# Shaping a minibinder against a Stigmatella CBS protein

The target is a CBS protein from the bacterium Stigmatella, and the sequence used here may be just one domain of it. The binding site is mostly helical, a patch of hydrophobic side chains with charged residues around it.

Target sequence: MKLSMVMNRDVTSIRPDQTLTDAAKHMRQQGFGLLPVCHVQKMIGLLTDRDIVFQAIAERLDPQQTPVSDILSEGPPRYAFEDDELATAARLMTEHGLPRLPVLDRHQNLVGMVSLKDVSREEPAMPSRTDTSLEELLAAPH

The starting minibinder, 63 residues long: MRERQRRALEEFEEAQGDEFDREPLLDYVYIFFDALENGDMPPELRERWYEALDRAAEALKKQ

Here is the predicted structure of the unmutated complex.
Amino acid sequence: MKLSMVMNRDVTSIRPDQTLTDAAKHMRQQGFGLLPVCHVQKMIGLLTDRDIVFQAIAERLDPQQTPVSDILSEGPPRYAFEDDELATAARLMTEHGLPRLPVLDRHQNLVGMVSLKDVSREEPAMPSRTDTSLEELLAAPH
Amino acid sequence: MRERQRRALEEFEEAQGDEFDREPLLDYVYIFFDALENGDMPPELRERWYEALDRAAEALKKQ
């Protein structure tokens, strides 16, 4: 079963020139702390609540004047393609401790998001991981 | 307004410890950012807010 068949297509993103205050508001409104960062629909990064806490607070950055681009990680963001299988996405999420994963098309446009809850509902025989139990990940609110 | 922000900060400082959990930390980050945006952050409390949030974040790294 492909991700395009189960993914949530109603995804909030943020531009890299928007502020950390804007990002925090979006995270609060959606109820979890993961926010794709996009430029003209193309995802260029991921911002997490953890990024804000560990980088902005530690450096005493002013959230009203600090753009998201100032704290984005240097490495490529983690994602899946909409034509990937559910099992592939579930394995990636479990291996990296990600309760949610953005979904892109082959042109790098953000087209959706999946959660372990969505994947578990469609694929109840998903393999467990040794580092973080699936039950623990499904219970995480962010 | 200023008293509300002081009470929230003092409540946060009292709640910190080895038992401090990630979910309440994000709530306090939202309170702080909202107060900054709305002009409700007394200047004398801003540094205390950063110090309290940074202390809580360091505690989470060590868990």
């Amino acid at each position: 079963m492909k991700l395009s068949m189960v993914m949530n297509r109603d995804v909030t993103s943020i531009r890299p020139d928007q502020t950390l205050t804007d990002a925090a508001k979006h995270m609060r409104q959606q109820g979890f702390g993961l926010l794709p960062v996009c430029h003209v629909q193309k995802m260029i990064g991921l911002l997490t609540d953890r990024d804000i806490v560990f980088q902005a607070i530690a450096e005493r950055l002013d959230p009203q004047q600090t753009p998201v681009s100032d704290i984005l990680s240097e490495g490529p963001p983690r994602y899946a393609f909409e034509d990937d299988e559910l099992a592939t996405a579930a394995r990636l999420m479990t291996e990296h401790g990600l309760p949610r994963l953005p979904v892109l098309d082959r042109h790098q446009n953000l087209v959706g998001m999946v959660s372990l809850k969505d994947v578990s509902r469609e694929e109840p025989a998903m393999p467990s991981r040794t580092d973080t139990s699936l039950e623990e990940l499904l219970a995480a609110p962010h | 307004m200023r008293e509300r922000q002081r009470r929230a900060l003092e409540e946060f400082e009292e709640a910190q410890g080895d038992e401090f959990d990630r979910e309440p930390l994000l709530d306090y980050v939202y309170i702080f950012f909202d107060a900054l945006e709305n002009g409700d952050m007394p200047p004398e409390l801003r540094e205390r807010w950063y110090e309290a949030l940074d202390r809580a974040a360091e505690a989470l790294k060590k868990q």

Every structure and outcome described here is a computational prediction, and none has been tested in the lab.

The starting binder meets the target mainly through its second and third helices. On helix 2, Phe33 nestles among target Leu20, Ala24, Ile52, Ile57 and Pro63. Helix 3 lies along target Val53, Phe54, Ile57 and Arg60. Each variant is built from, and compared with, the best design so far, which we call the incumbent.

## The two helices around target Val53 and Ile57

Variant 1 makes the substitution Val29Phe in binder helix 2, where the valine only grazes target Ile52 and Val53. Were the binder to take on Val29Phe, the predicted result would be a loss of binding. The variant cannot be placed reliably on the target, so there are no new contacts to inspect. A rigid aromatic ring may be too much for the space. Val29 stays.

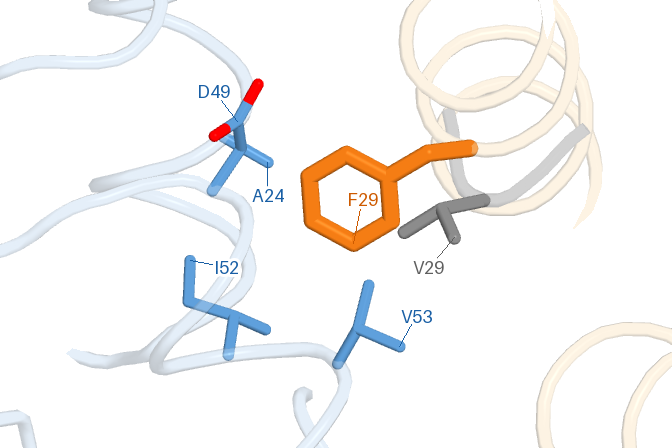
Val29Phe, with the old side chain in gray, the new one in orange, and target Ala24, Asp49, Ile52 and Val53 in blue. Dashes in these pictures mark polar contacts in a single prediction; the text follows the consensus of the predictions, so the two can differ.

Variant 2 changes the same lightly engaged valine with Val29Ile. Following this substitution, predicted binding is enhanced. The isoleucine rests against target Asp49 and Val53. It keeps valine's branched shape and adds a single carbon, probably enough to close a small gap without the crowding of a ring. This becomes the incumbent.

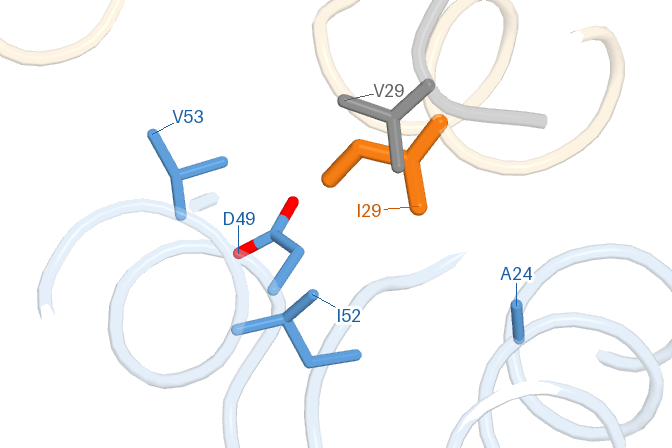
Val29Ile beside target Ala24, Asp49, Ile52 and Val53.

Variant 3 combines Asp27Glu in helix 2 with Asp54Phe and Leu60Tyr in helix 3. Binder Asp27 and Asp54 form salt bridges with target Arg28 and Arg60 respectively, while Leu60 lies against target Arg50 and Phe54. The mutant is expected to bind less avidly than the incumbent, and is set aside. Glu27 keeps its bridge and the new phenylalanine reaches target Phe54 and Ala58, but Tyr60 finds no lasting partner. Losing the Asp54 bridge and the leucine's packing may outweigh the gain, though the effects cannot be separated.

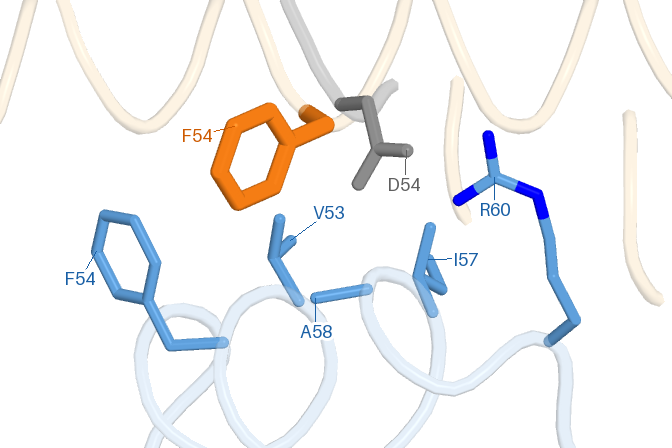
Asp54Phe with target Val53, Phe54, Ile57, Ala58 and Arg60.

Variant 4 introduces Ala57Leu in helix 3, where the alanine sits against target Val53 and Phe54. Were the binder to adopt it, the computed result would be a large loss of binding. No dependable bound arrangement emerges. Alanine's methyl group likely lets the two proteins approach closely, and leucine would wedge them apart. Ala57 stays.

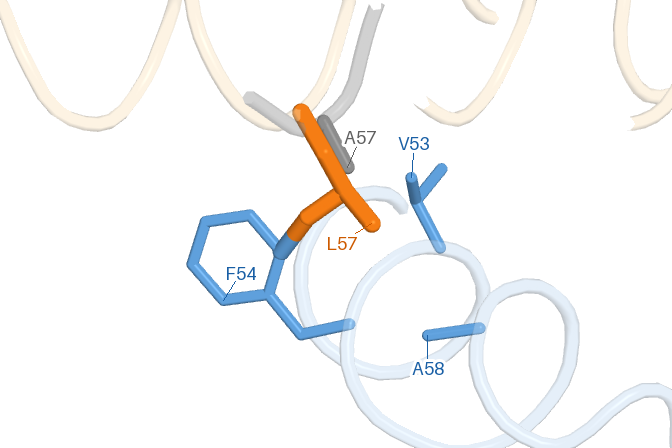
Ala57Leu facing target Val53, Phe54 and Ala58.

Variant 5 carries Glu37Asn, Leu53Val and Gln63Trp. Binder Glu37, in helix 2, forms a salt bridge with target Lys25 and touches target Thr21 and Gln64. Leu53 in helix 3 meets target Ile57, and the terminal Gln63 brushes target Arg50. Following these substitutions, predicted binding is sharply reduced, and the incumbent stands. The modelled complex is too uncertain to show why. Shortening Leu53 could loosen the hydrophobic packing, but any of the three might contribute.

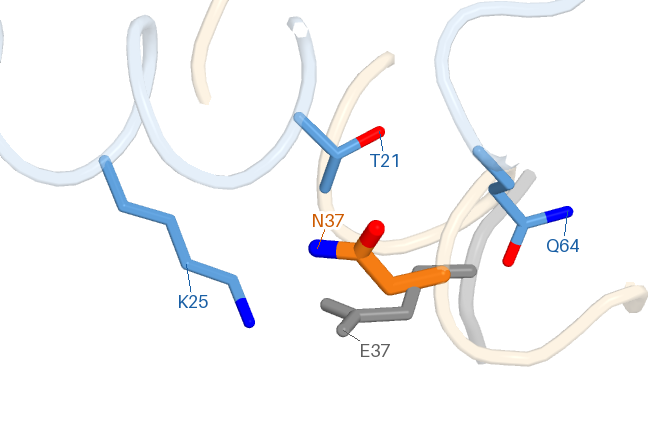
Glu37Asn, laid onto the earlier design's pose, near target Thr21, Lys25 and Gln64.

Variant 6 brings Tyr30Gln to helix 2 and Glu47Trp and Ala57Trp to helix 3. Tyr30 lies along target Lys25 and Arg28, Glu47 pairs with target Arg60, and Ala57 abuts target Val53 and Phe54. This mutant is expected to bind far less avidly than the incumbent, and is dropped. It has no trustworthy placement on the target. Crowding at binder position 57 would agree with the leucine result, although the other substitutions also replace contacting residues.

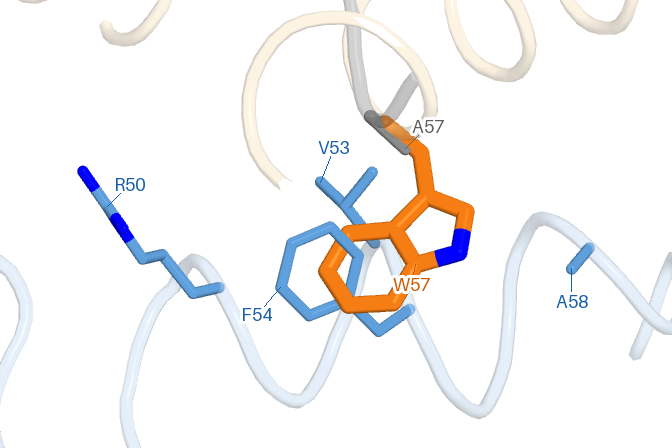
Ala57Trp, laid onto the earlier design's pose, with target Arg50, Val53, Phe54 and Ala58.

Variant 7 makes Phe32Tyr in binder helix 2, adding a hydroxyl to a ring that just reaches target Ile57. Were the binder to take this on, predicted binding would fall steeply. The bound position becomes uncertain, and so light an original contact does not explain the drop. Perhaps the hydroxyl is buried without a hydrogen bond partner, or disturbs the packing of the binder's own helices. The phenylalanine stays.

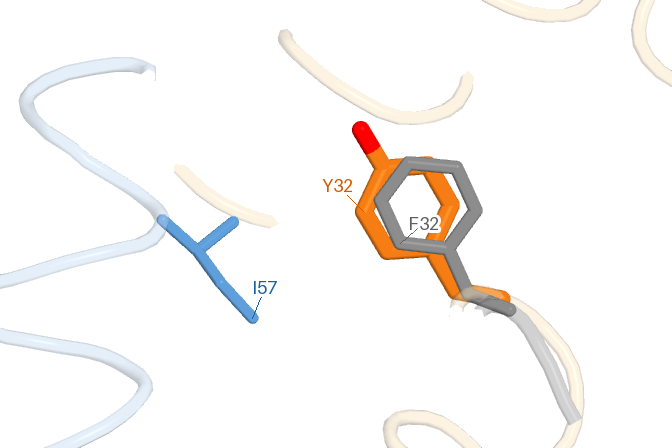
Phe32Tyr next to target Ile57.

## Along target Phe54, Ile57 and Arg60

Variant 8 pairs Asp34Val in helix 2 with Lys61Arg in helix 3. Asp34 has no consistent target contact, while Lys61 leans on target Phe54. Following these substitutions, modelled binding is enhanced, and both are carried forward. Arg61 stays on the same ring, Val34 skims target Lys25, and binder Phe33 gains contact with target Thr21. Arginine's flat guanidinium group may suit an aromatic neighbour, and valine may suit the hydrocarbon stem of lysine, but neither is tested alone.

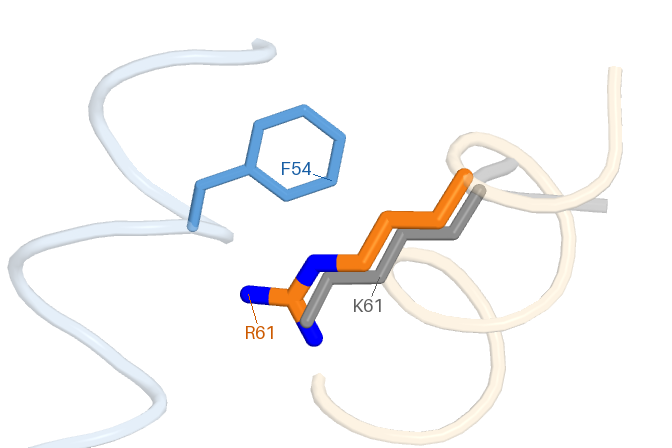
Lys61Arg beside target Phe54.

Variant 9 makes Leu53Phe and Ala56Val, both in helix 3. Leu53 touches target Ile57, and Ala56 has no regular partner on the target. The mutant is expected to bind more avidly than the incumbent, and replaces it. Phe53 keeps the Ile57 contact and Val56 edges up to target Val53. Elsewhere, binder Leu25 and Leu26 settle against target Asp49, while some contacts lapse, including the salt bridge from binder Glu47 to target Arg60. Together, the larger side chains may fill out the interface and subtly reseat the binder.

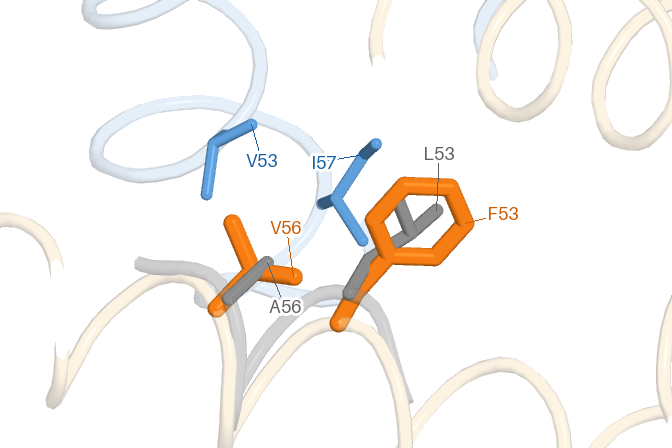
Leu53Phe and Ala56Val with target Val53 and Ile57.

Variant 10 places Tyr50Lys and Leu60Asp in helix 3. Tyr50 covers target Ile57 and Arg60, and Leu60 touches target Phe54. Were the binder to accept both, the predicted result would be a large loss of binding, so neither is kept. Lys50 gives up Ile57 and puts a positive charge beside Arg60. Asp60 still touches target Phe54 and gains a salt bridge with target Arg50. Charge repulsion and lost hydrophobic surface plausibly cost more than the new pairing returns.

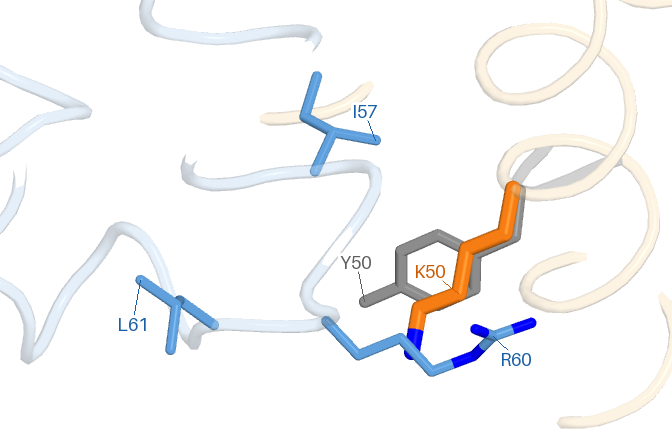
Tyr50Lys with target Ile57, Arg60 and Leu61.

## The polar rim at target Lys25, Arg28 and Gln64

Variant 11 makes Glu23Gln and Glu37Ser in helix 2. Glu23 does not steadily engage the target, while Glu37 pairs with target Lys25 and rests on target Gln64. Following these substitutions, computed binding is essentially unaltered, and the incumbent stays. Ser37 loses the salt bridge but hydrogen bonds to Gln64, and binder Val56 and Leu60 move against target Val53. The bridge seems replaceable, perhaps because exposed charges are already well satisfied by water.

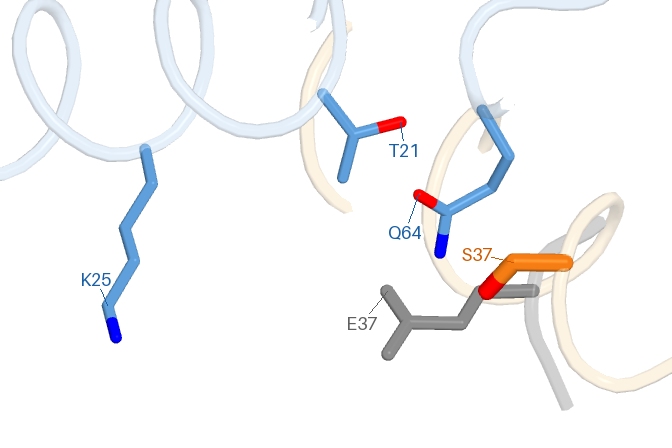
Glu37Ser near target Thr21, Lys25 and Gln64.

Variant 12 combines Glu23Met, Glu37Tyr and Tyr50Trp. It changes the same two glutamates, along with the tyrosine that lies on target Ile57 and Arg60. The mutant is expected to bind far less avidly than the incumbent, and is discarded. No reliable complex is available to explain this. A bulkier ring at binder position 37 or 50 might not fit, but the cause is unresolved.

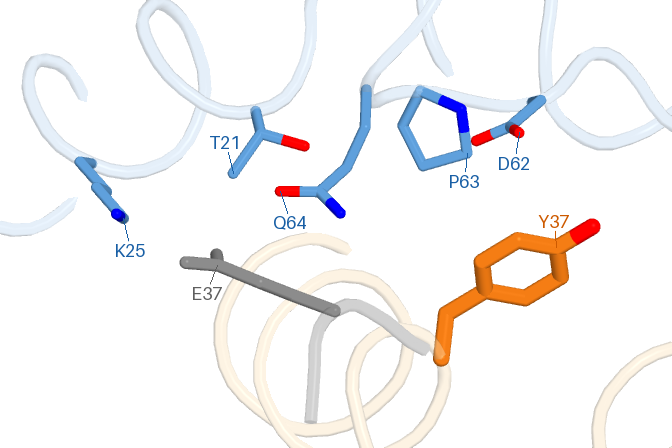
Glu37Tyr, laid onto the earlier design's pose, with target Thr21, Lys25, Asp62, Pro63 and Gln64.

Variant 13 makes Asp27Tyr in helix 2, replacing an aspartate that both touches target Arg28 and forms a salt bridge with it. Were the binder to take on Asp27Tyr, the predicted result would be an improvement in binding. The tyrosine lies against Arg28 without the charge pairing. Binder Ile29 and Phe53 gain contact with target Val53, while binder Leu25 and Leu26 draw away from target Asp49. A broad ring may offer this arginine a better surface than a short acid does. Tyr27 joins the incumbent.

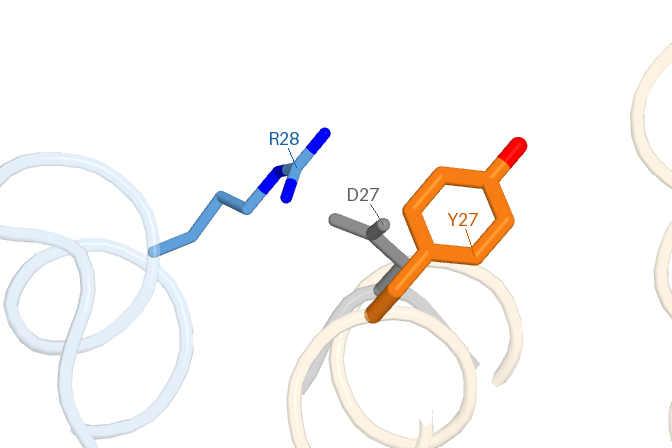
Asp27Tyr beside target Arg28.

## The approach to helix 2, near target Asp49

Variant 14 carries Arg4Glu and Phe12Leu in helix 1, plus Arg22Gly in the following loop. Binder Arg4 sits near the like charge of target Arg28, Phe12 has no persistent target contact, and Arg22 brushes target Ala139, Ala140 and His142. Following these substitutions, predicted binding is enhanced, and all three are kept. Neither Glu4 nor Leu12 holds onto the target, and Gly22 only grazes target Asp49 and Pro141. Binder Leu25 regains Asp49, and Leu26 meets target Gly31 and Gly33. Relief of charge repulsion and a more pliable loop are both plausible reasons.

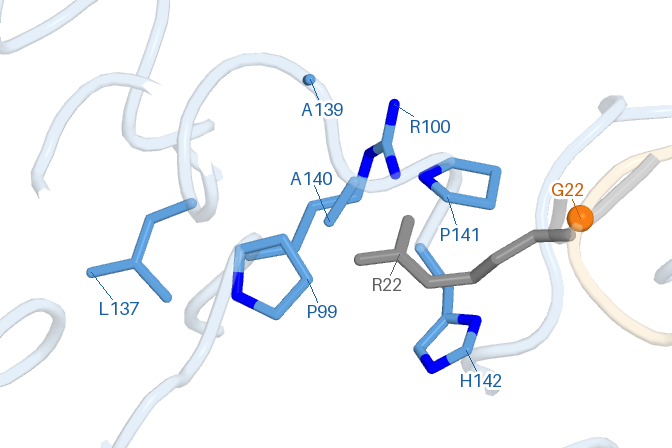
Arg22Gly with target residues including Ala139, Ala140, Pro141 and His142.

Variant 15 makes Asp21Thr in the loop and Pro24Gln early in helix 2. Neither original residue is in sustained contact with the target. The mutant is expected to bind about as well as the incumbent, which remains in place. The new side chains find no partners either, which probably explains why they matter so little.

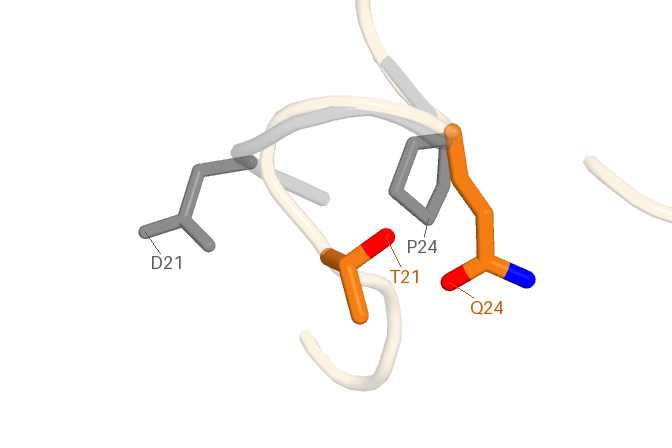
Asp21Thr and Pro24Gln, with the old binder laid onto the new pose and no target residue close enough to draw.

Variant 16 introduces Leu25Phe in helix 2, where the leucine rests on target Asp49 and Val53. Were the binder to adopt it, the modelled result would be no appreciable change in binding. The ring touches the same residues. Target Arg50 gains a backbone hydrogen bond involving binder Phe20 and loses its bond to binder Gln63. The position appears roomy enough for either hydrophobic side chain, and Leu25 stays.

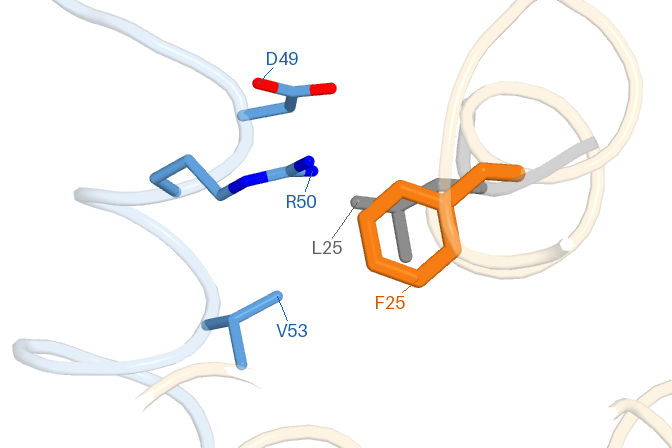
Leu25Phe with target Asp49, Arg50 and Val53.

## The interface as a whole

The best design overall is variant 14, which has a confidently modelled interface and is predicted to bind far better than the start. It carries Arg4Glu, Phe12Leu, Arg22Gly, Asp27Tyr, Val29Ile, Asp34Val, Leu53Phe, Ala56Val and Lys61Arg.

Its sequence: MREEQRRALEELEEAQGDEFDGEPLLYYIYIFFVALENGDMPPELRERWYEAFDRVAEALRKQ

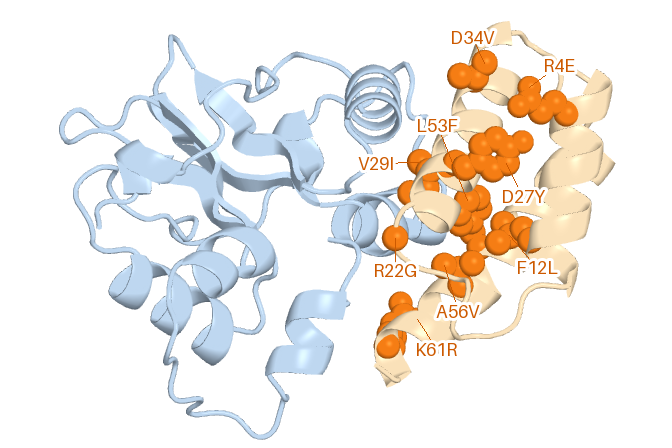
The whole final complex, with the target in pale blue, the binder in pale orange and the side chains that differ from the start as orange spheres.

The predictions favor a hydrophobic face with carefully sized side chains. On binder helix 2, Phe33 sits in the patch around target Leu20, Ile52 and Pro63, while Leu25 and Leu26 cover the area around target Asp49. Position 29 does best with isoleucine, ahead of valine and phenylalanine. Binder Phe32, Tyr50 and Phe53 gather their rings around target Ile57. Target Phe54 is met by a small residue at binder position 57, followed by the longer Leu60 and Arg61.

At the rim, the predictions favor tyrosine over aspartate opposite target Arg28. Binder Asp54 keeps its salt bridge to target Arg60, while the one from binder Glu37 to target Lys25 appears optional. The clearest things to avoid in the binder are bulk at position 57, phenylalanine at 29 and tyrosine at 32. More tentatively, since the evidence comes from combined substitutions, the predictions favor preserving Tyr50 and Leu60 and keeping positive charges away from target Arg28 and Arg60.